# Shaping a minibinder against the ATP synthase epsilon chain

A phenylalanine stands out from the strands of this binding site, with leucines and alanines nearby and polar residues around them. It belongs to the target, the ATP synthase epsilon chain from Bifidobacteriaceae. All structures and binding outcomes here are computed, not measured.

Target sequence: MADSDKSVMKVDIAASDRPIWSGEATYVVVPATNGAMGILPDHEPILSLLTEGKLVVTEPSGNKHSFLVRDGFVSFDSNTVTVAVEHSSQEEYGFPEEADGSPKGKA

Starting binder, 91 residues: SINLPPGEDPPEELLEIAFRRLRRRAKEEGIENPKERGAILLYLIKFYLHKEKDPEFFENLYEQMKKSEYGRKMLELLEEVMKEYEERLRQ

Predicted structure:
């Protein structure tokens, strides 16, 4: 594990039967049961249920990835966000920034 | 089983063990509504059952959860549930 986690978090997102996405992030928003919850580096530990909604990861580059999750939970500690979601046999959980109908042209 | 979130269901016998042990643990800890713990436990069971498909993810999740009291307690419960289930399978 890297010790220089100044403004960066590691993110792992998986369903029970396959990985979905892994990468680095400066900000993660999860659809917690009490509403959307923002996670920044050095946040206090989290272990919370997720409900149906969008999970958004902002990479250090500024690129955003949006994932439609239905159920699951999020675990956060030591600048690592781990998201365990309910599996659906036909789903594609990774939607690049342009999937939201906002074409930025190029990065 | 019957009240699980959508998706693949664990075996009925495993769910029976899980609910029984969860209920006992909740009573011992004075938890009136263990719904959140129950949902997390069921997701952990699903990931455990399929851990060979992405073993690195499960190992990393496990190690991270051990860092907190809540996570550690959930992992202990998972281990107890799976141990009992696996013993039943041998008989």
């Amino acid at each position: 594990m890297a010790d220089s986690d100044k403004s960066v978090m590691k993110v792992d997102i998986a369903a029970s039967d396959r990985p979905i996405w892994s990468g680095e992030a400066t900000y993660v928003v999860v659809p917690a049961t009490n509403g959307a919850m923002g996670i920044l580096p050095d946040h206090e530990p989290i272990l919370s249920l997720l409900t149906e909604g969008k999970l958004v990861v902002t990479e250090p580059s500024g690129n955003k990835h949006s994932f439609l999750v239905r159920d699951g939970f999020v675990s956060f500690d030591s600048n690592t966000v781990t998201v365990a979601v309910e599996h659906s046999s036909q789903e594609e959980y990774g939607f690049p920034e342009e999937a939201d109908g906002s074409p930025k042209g190029k990065a | 089983s019957i009240n699980l979130p959508p998706g693949e269901d664990p075996p009925e016998e495993l769910l029976e063990i899980a609910f029984r042990r969860l209920r006992r643990r909740a009573k011992e800890e004075g938890i009136e509504n263990p719904k959140e713990r129950g949902a997390i436990l069921l997701y952990l069971i699903k990931f455990y059952l399929h851990k060979e498909k992405d073993p690195e993810f499960f190992e990393n999740l496990y190690e991270q959860m051990k860092k907190s009291e809540y996570g550690r307690k959930m992992l202990e419960l998972l281990e107890e549930v799976m141990k009992e289930y696996e013993e039943r399978l041998r008989q």

The binder's second and third helices cover that phenylalanine, F73, while its fourth reaches target L47. Each step makes two replacements in the baseline, the best binder so far, so neither is tested alone.

## The third helix and the strand face

Step 1 makes F57->Y/Q64->T. Binder F57 rests on target D12, A14 and T82, while binder Q64 hydrogen-bonds to target S75, T82 and the backbone of D77 and T80. Predicted binding worsens. No reliable pose emerges, but threonine may be too short to reach glutamine's partners.

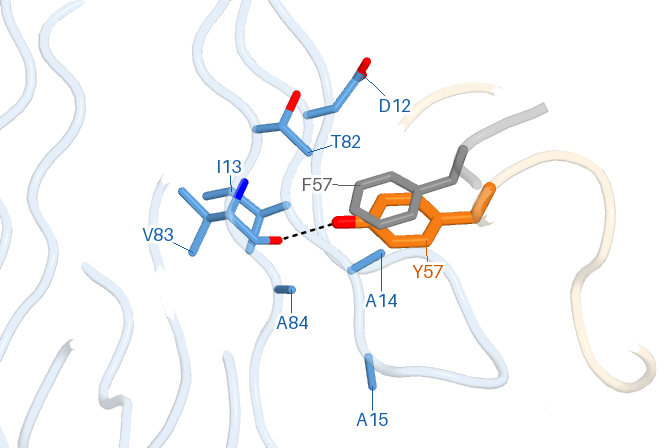
F57->Y near target D12, A14 and T82, with the old side chain gray, the new one orange and target residues blue. The close-ups each come from a single predicted structure, whose polar contacts are dashed; only those that persist from model to model count as bonds in the text.

Step 2, H50->G/Q64->T, repeats the threonine and removes a histidine that touches target S16. Built from the starting design, this variant is modelled as the weaker binder. Its placement is uncertain; the shared threonine is a suspect, and glycine may also loosen the second helix.

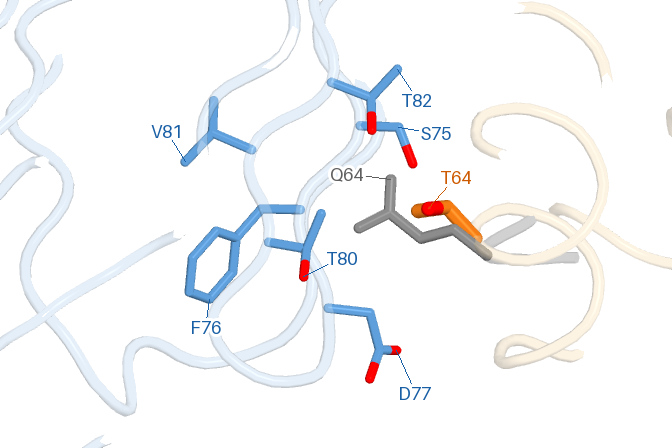
Q64->T, laid onto the earlier pose, beside target S75, D77 and T82.

## The central patch and its borders

Step 3 introduces Y43->I/M74->I. Binder Y43 spreads over target L49, D71, G72, F73 and E86, whereas binder M74 has no steady target contact. Predicted affinity goes up sharply, and both replacements enter the baseline. Binder I43 sits on target G72 and F73, binder I74 grazes target L47, and binder K46 now packs against its salt-bridge partner, target E86. A compact hydrophobe plausibly fits over the glycine better than tyrosine does, though either replacement could contribute.

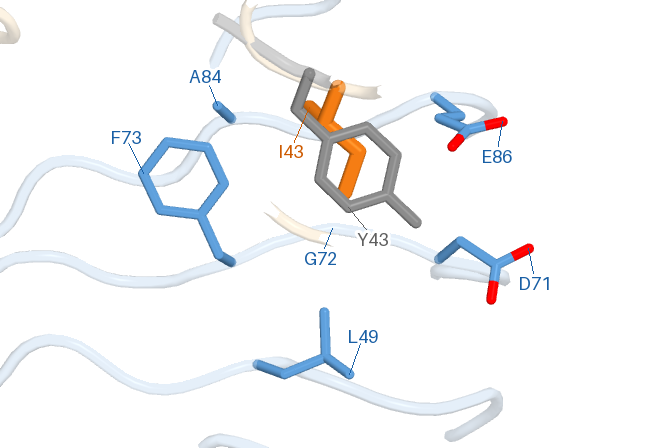
Y43->I among target L49, G72, F73 and E86.

Step 4, L44->A/Q64->R, alters a leucine lying on target F73 and the hydrogen-bonding glutamine. The pair is expected to make the binder far less potent than the new baseline. With no dependable pose, one can only infer that alanine leaves a gap or that arginine overshoots glutamine's partners.

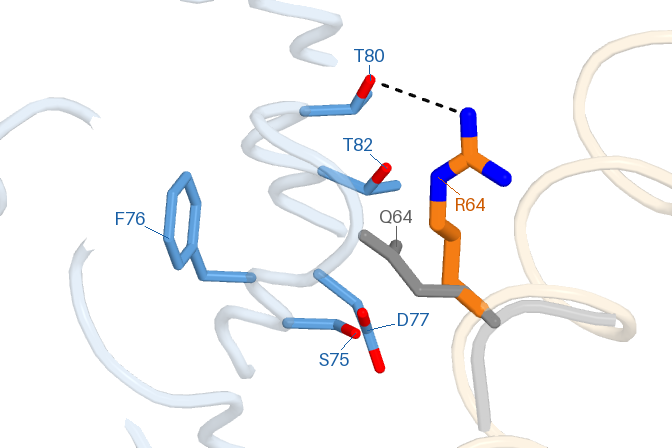
Q64->R beside target S75, D77 and T82.

In step 5, K67->S/I74->W, the lysine starts with a salt bridge to target D77 and a hydrogen bond to target S78, and the isoleucine just reaches target L47. Once these replacements are introduced, modelled binding becomes much weaker. The new contacts are unresolved, but a lost charge pair or crowding by tryptophan could be responsible.

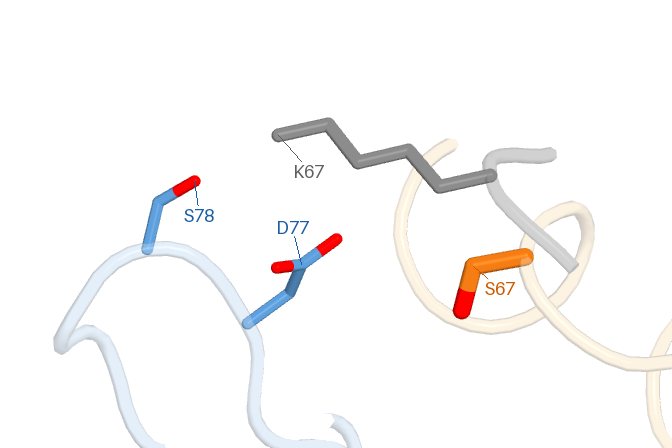
K67->S beside target D77 and S78.

## The loop and the flanking helices

Step 6 makes D54->F/G71->L, at residues that brush target P19 and L47, respectively. The computed outcome is about flat, and the baseline stays. Binder F54 lies against target R18 and P19, and binder L71 against target L47 and F73. The pose shifts: binder I40 and H50 gain contacts, but binder E36 loses its packing on target L49, and binder F57 leaves target D12 and T82. Gains and losses appear to cancel.

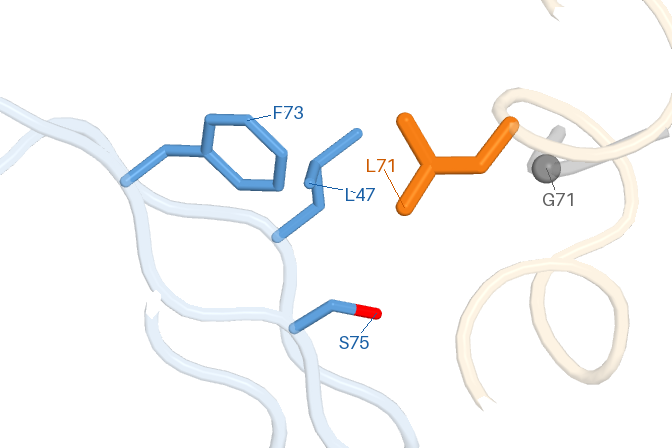
G71->L near target L47 and F73, with the old binder laid onto the new pose.

Step 7, D54->Y/Q64->F, changes the same loop residue near target P19, along with the glutamine bonded to target S75 and T82. Predicted binding worsens greatly, without a credible pose. Because an aromatic residue at binder position 54 is tolerated in step 6, suspicion falls on F64, whose ring cannot supply glutamine's hydrogen bonds.

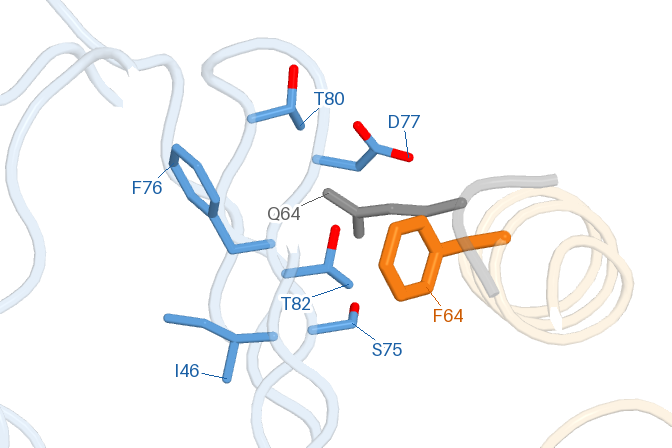
Q64->F near target S75, F76 and T82.

## The hydrophobic core and acidic rim

Step 8 introduces K46->F/L61->Y. Binder K46 pairs with target E86, and binder L61 contacts target F73 and T82. This variant is predicted to be much the weaker binder and cannot be placed reliably. Phenylalanine cannot keep the salt bridge, and tyrosine may overfill the core.

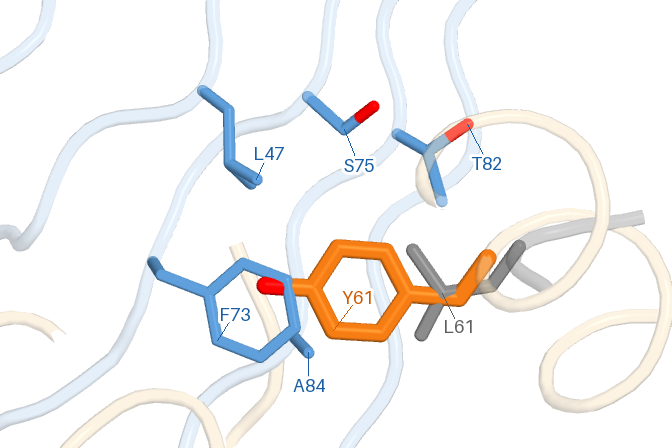
L61->Y, laid onto the earlier pose, near target F73 and T82.

Step 9, I40->H/L44->F, replaces two aliphatic residues that touch target F73. Predicted affinity drops steeply. The geometry is uncertain, but rigid rings, one of them polar, may fit poorly around the target's own ring.

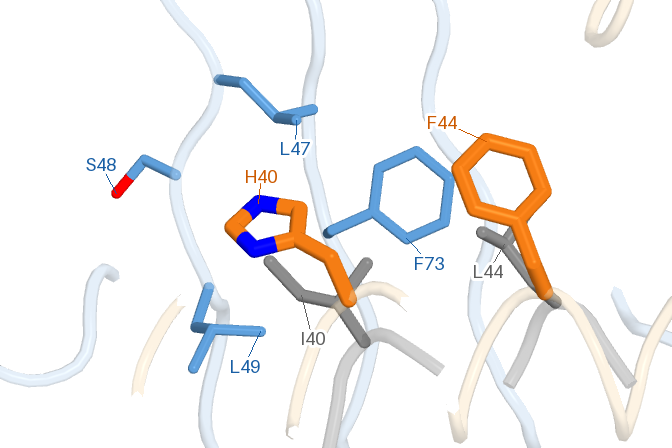
I40->H/L44->F near target L47, L49 and F73.

Step 10 makes Y70->I/G71->T, where the tyrosine leans on target L47 and the glycine skims it. The pair is expected to leave the binder far less potent. Both new residues and binder I40 contact target L47, and binder I70 also reaches target P45. However, binder M65 loses target L47, and binder Q64 loses its packing and backbone hydrogen bond with target D77. The added contacts seem to come at the third helix's expense.

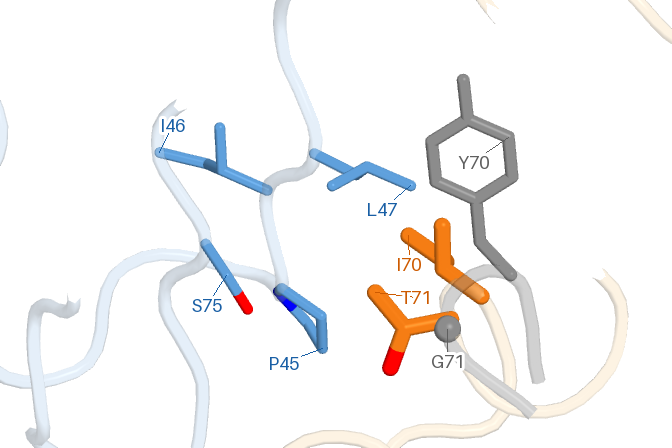
Y70->I/G71->T near target P45 and L47, with the old binder laid onto the new pose.

Step 11, K46->L/H50->D, changes the partners of target E86 and S16. With both in place, the design becomes a much weaker binder in the prediction, with no settled pose. Removing a positive charge and adding a negative one probably suits a rim bearing target D17 and E86 poorly.

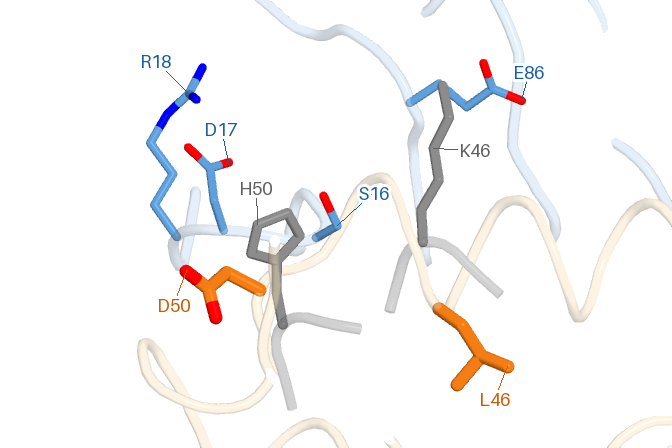
K46->L/H50->D, laid onto the earlier pose, near target S16, D17 and E86.

Step 12 introduces E36->M/L44->F. Binder E36 packs against target L49 and hydrogen-bonds to its backbone, while binder L44 meets target F73. The computed outcome is strongly negative, and the pose is doubtful. Methionine would likely forfeit the hydrogen bond, and phenylalanine may again crowd the core.

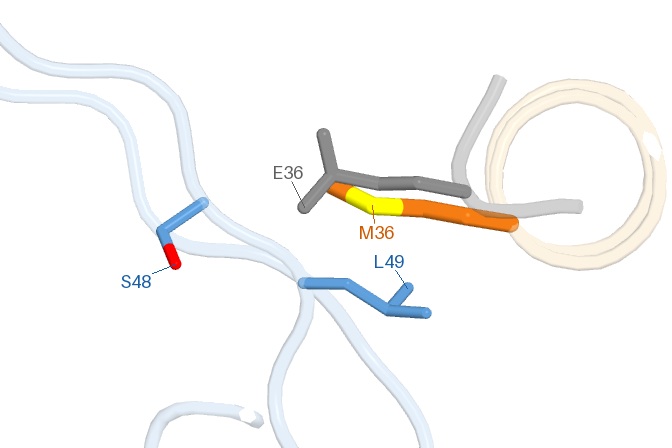
E36->M beside target S48 and L49.

## Across the second and third helices

Step 13, Q64->Y/M65->Y, replaces the hydrogen-bonding glutamine and a methionine spanning target L47 and F73. Modelled binding worsens severely. No trustworthy pose is available, but adjacent tyrosines may be too bulky for spaces held by flexible chains.

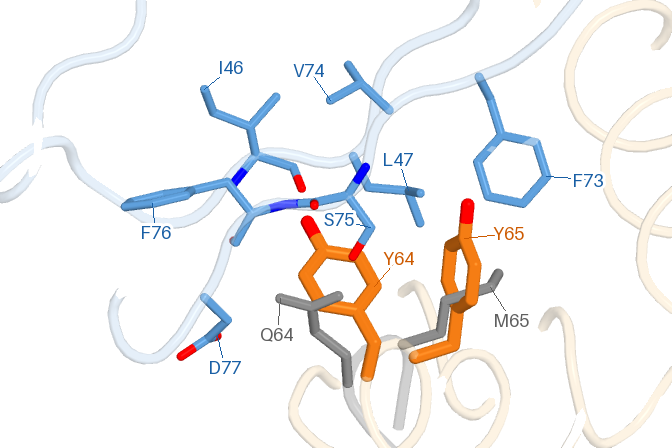
Q64->Y/M65->Y, laid onto the earlier pose, near target L47, F73, S75 and D77.

Step 14, H50->T/M65->F, keeps the glutamine but changes the histidine on target S16 and the methionine on target L47 and F73. The variant is predicted to be far weaker than the baseline, and its contacts are unclear. Together with step 13, this suggests that binder position 65 accommodates rings poorly, although losing the histidine may also matter.

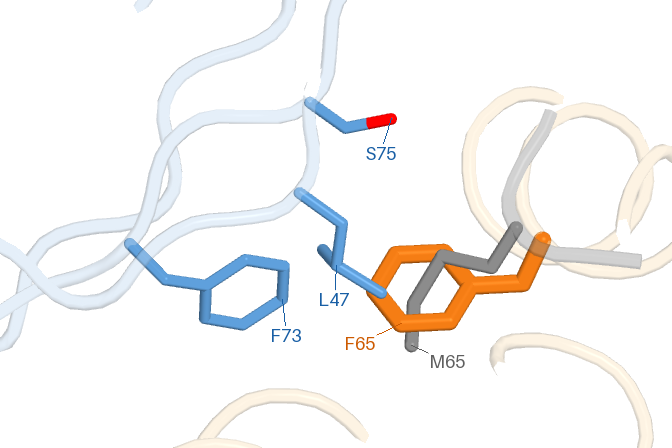
M65->F, laid onto the earlier pose, near target L47 and F73.

Step 15 makes F47->Y/Q64->H. Binder F47 covers target A14, A15, S16 and A84, and binder Q64 bridges target S75 and T82. Predicted affinity falls a long way, leaving the pose undetermined. A hydroxyl may be unwelcome among the alanines, and histidine may not reproduce glutamine's bonding geometry.

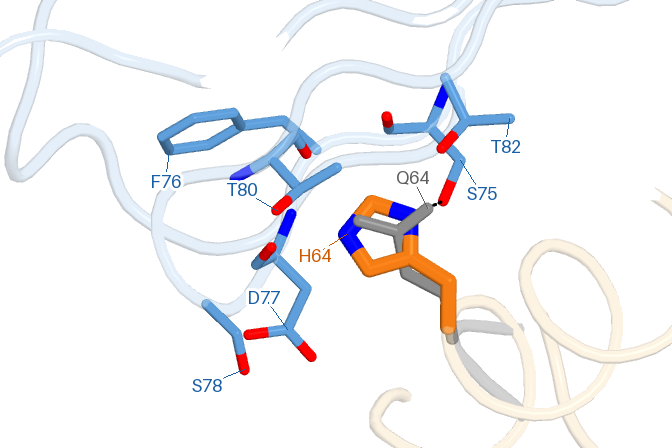
Q64->H beside target S75, D77 and T82.

Step 16, L44->N/K53->M, changes residues touching target F73 and D17, respectively. These replacements are expected to render the binder much less potent. No clear arrangement emerges; burying a polar amide or removing a charge near the aspartate could each be costly.

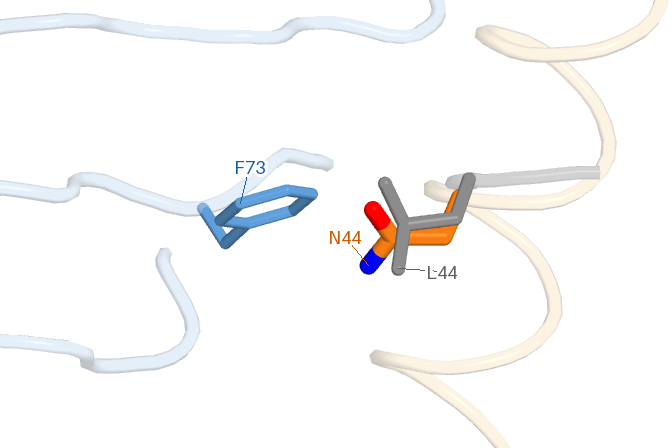
L44->N, laid onto the earlier pose, beside target F73.

## Around the alanine patch

Step 17 introduces D9->E/D54->N in the binder's loops. The first aspartate has no steady target contact, and the second just grazes target P19. Once both are replaced, the binder is predicted to bind more tightly, and it becomes the baseline. Binder E9 still lacks a steady contact, while binder N54 lightly touches target A14, R18 and P19. These contacts explain little, though shedding a negative charge near an acidic surface may help.

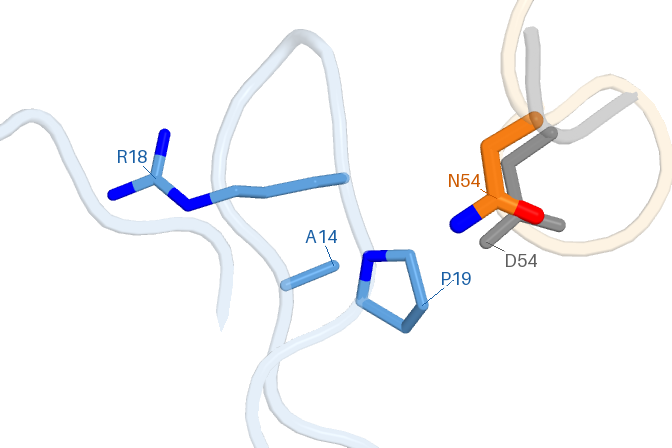
D54->N near target A14, R18 and P19.

Step 18, I40->V/F47->V, shrinks the isoleucine on target L49 and F73 and the phenylalanine on the target's alanine patch. Against the baseline, the computed outcome is heavily negative. Binder V40 keeps both partners, but binder V47 retains only target S16, and binder Q64 loses contact with target F76. Uncovering the alanines is the likeliest cost.

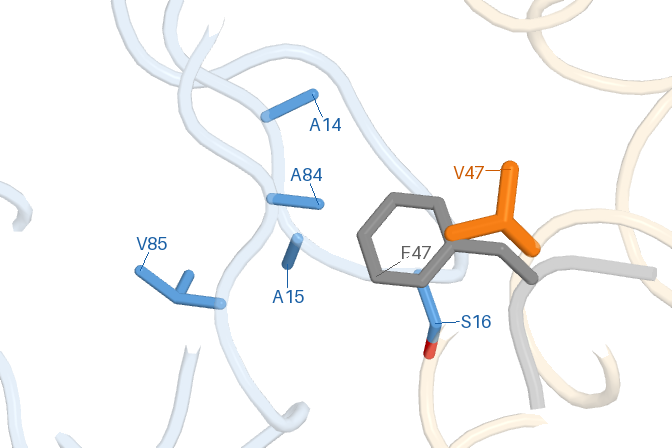
F47->V near target A14, A15, S16 and A84.

## The interface as a whole

The best design comes from step 17. It carries D9->E/Y43->I/D54->N/M74->I and is predicted to bind far better than the start, with a confidently modelled interface.

Final sequence: SINLPPGEEPPEELLEIAFRRLRRRAKEEGIENPKERGAILLILIKFYLHKEKNPEFFENLYEQMKKSEYGRKILELLEEVMKEYEERLRQ

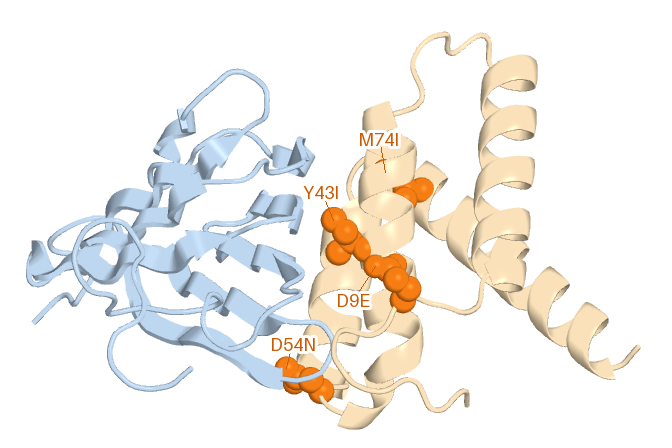
The final complex, with the target pale blue, the binder pale orange and side chains that differ from the start as orange spheres.

Because the replacements come in pairs, preferences at single positions remain inferences. The predictions favor nonaromatic hydrophobes around target F73, supplied by binder I40, I43, L44, L61 and M65. Rings suit other places: binder F47 and F57 over the target's small alanines, and binder Y70 against target L47.

At the polar margins, they favor binder Q64 for hydrogen bonds across the strands, E36 for the backbone of target L49, and binder K46 opposite target E86. Binder H50 stays by target S16, binder lysines 53 and 67 face aspartates, and a neutral amide suits binder position 54. The predictions argue against replacing the glutamine, shrinking binder F47, stripping positive charge from beside the acidic rim, or putting rings, gaps or polar groups into the core around target F73.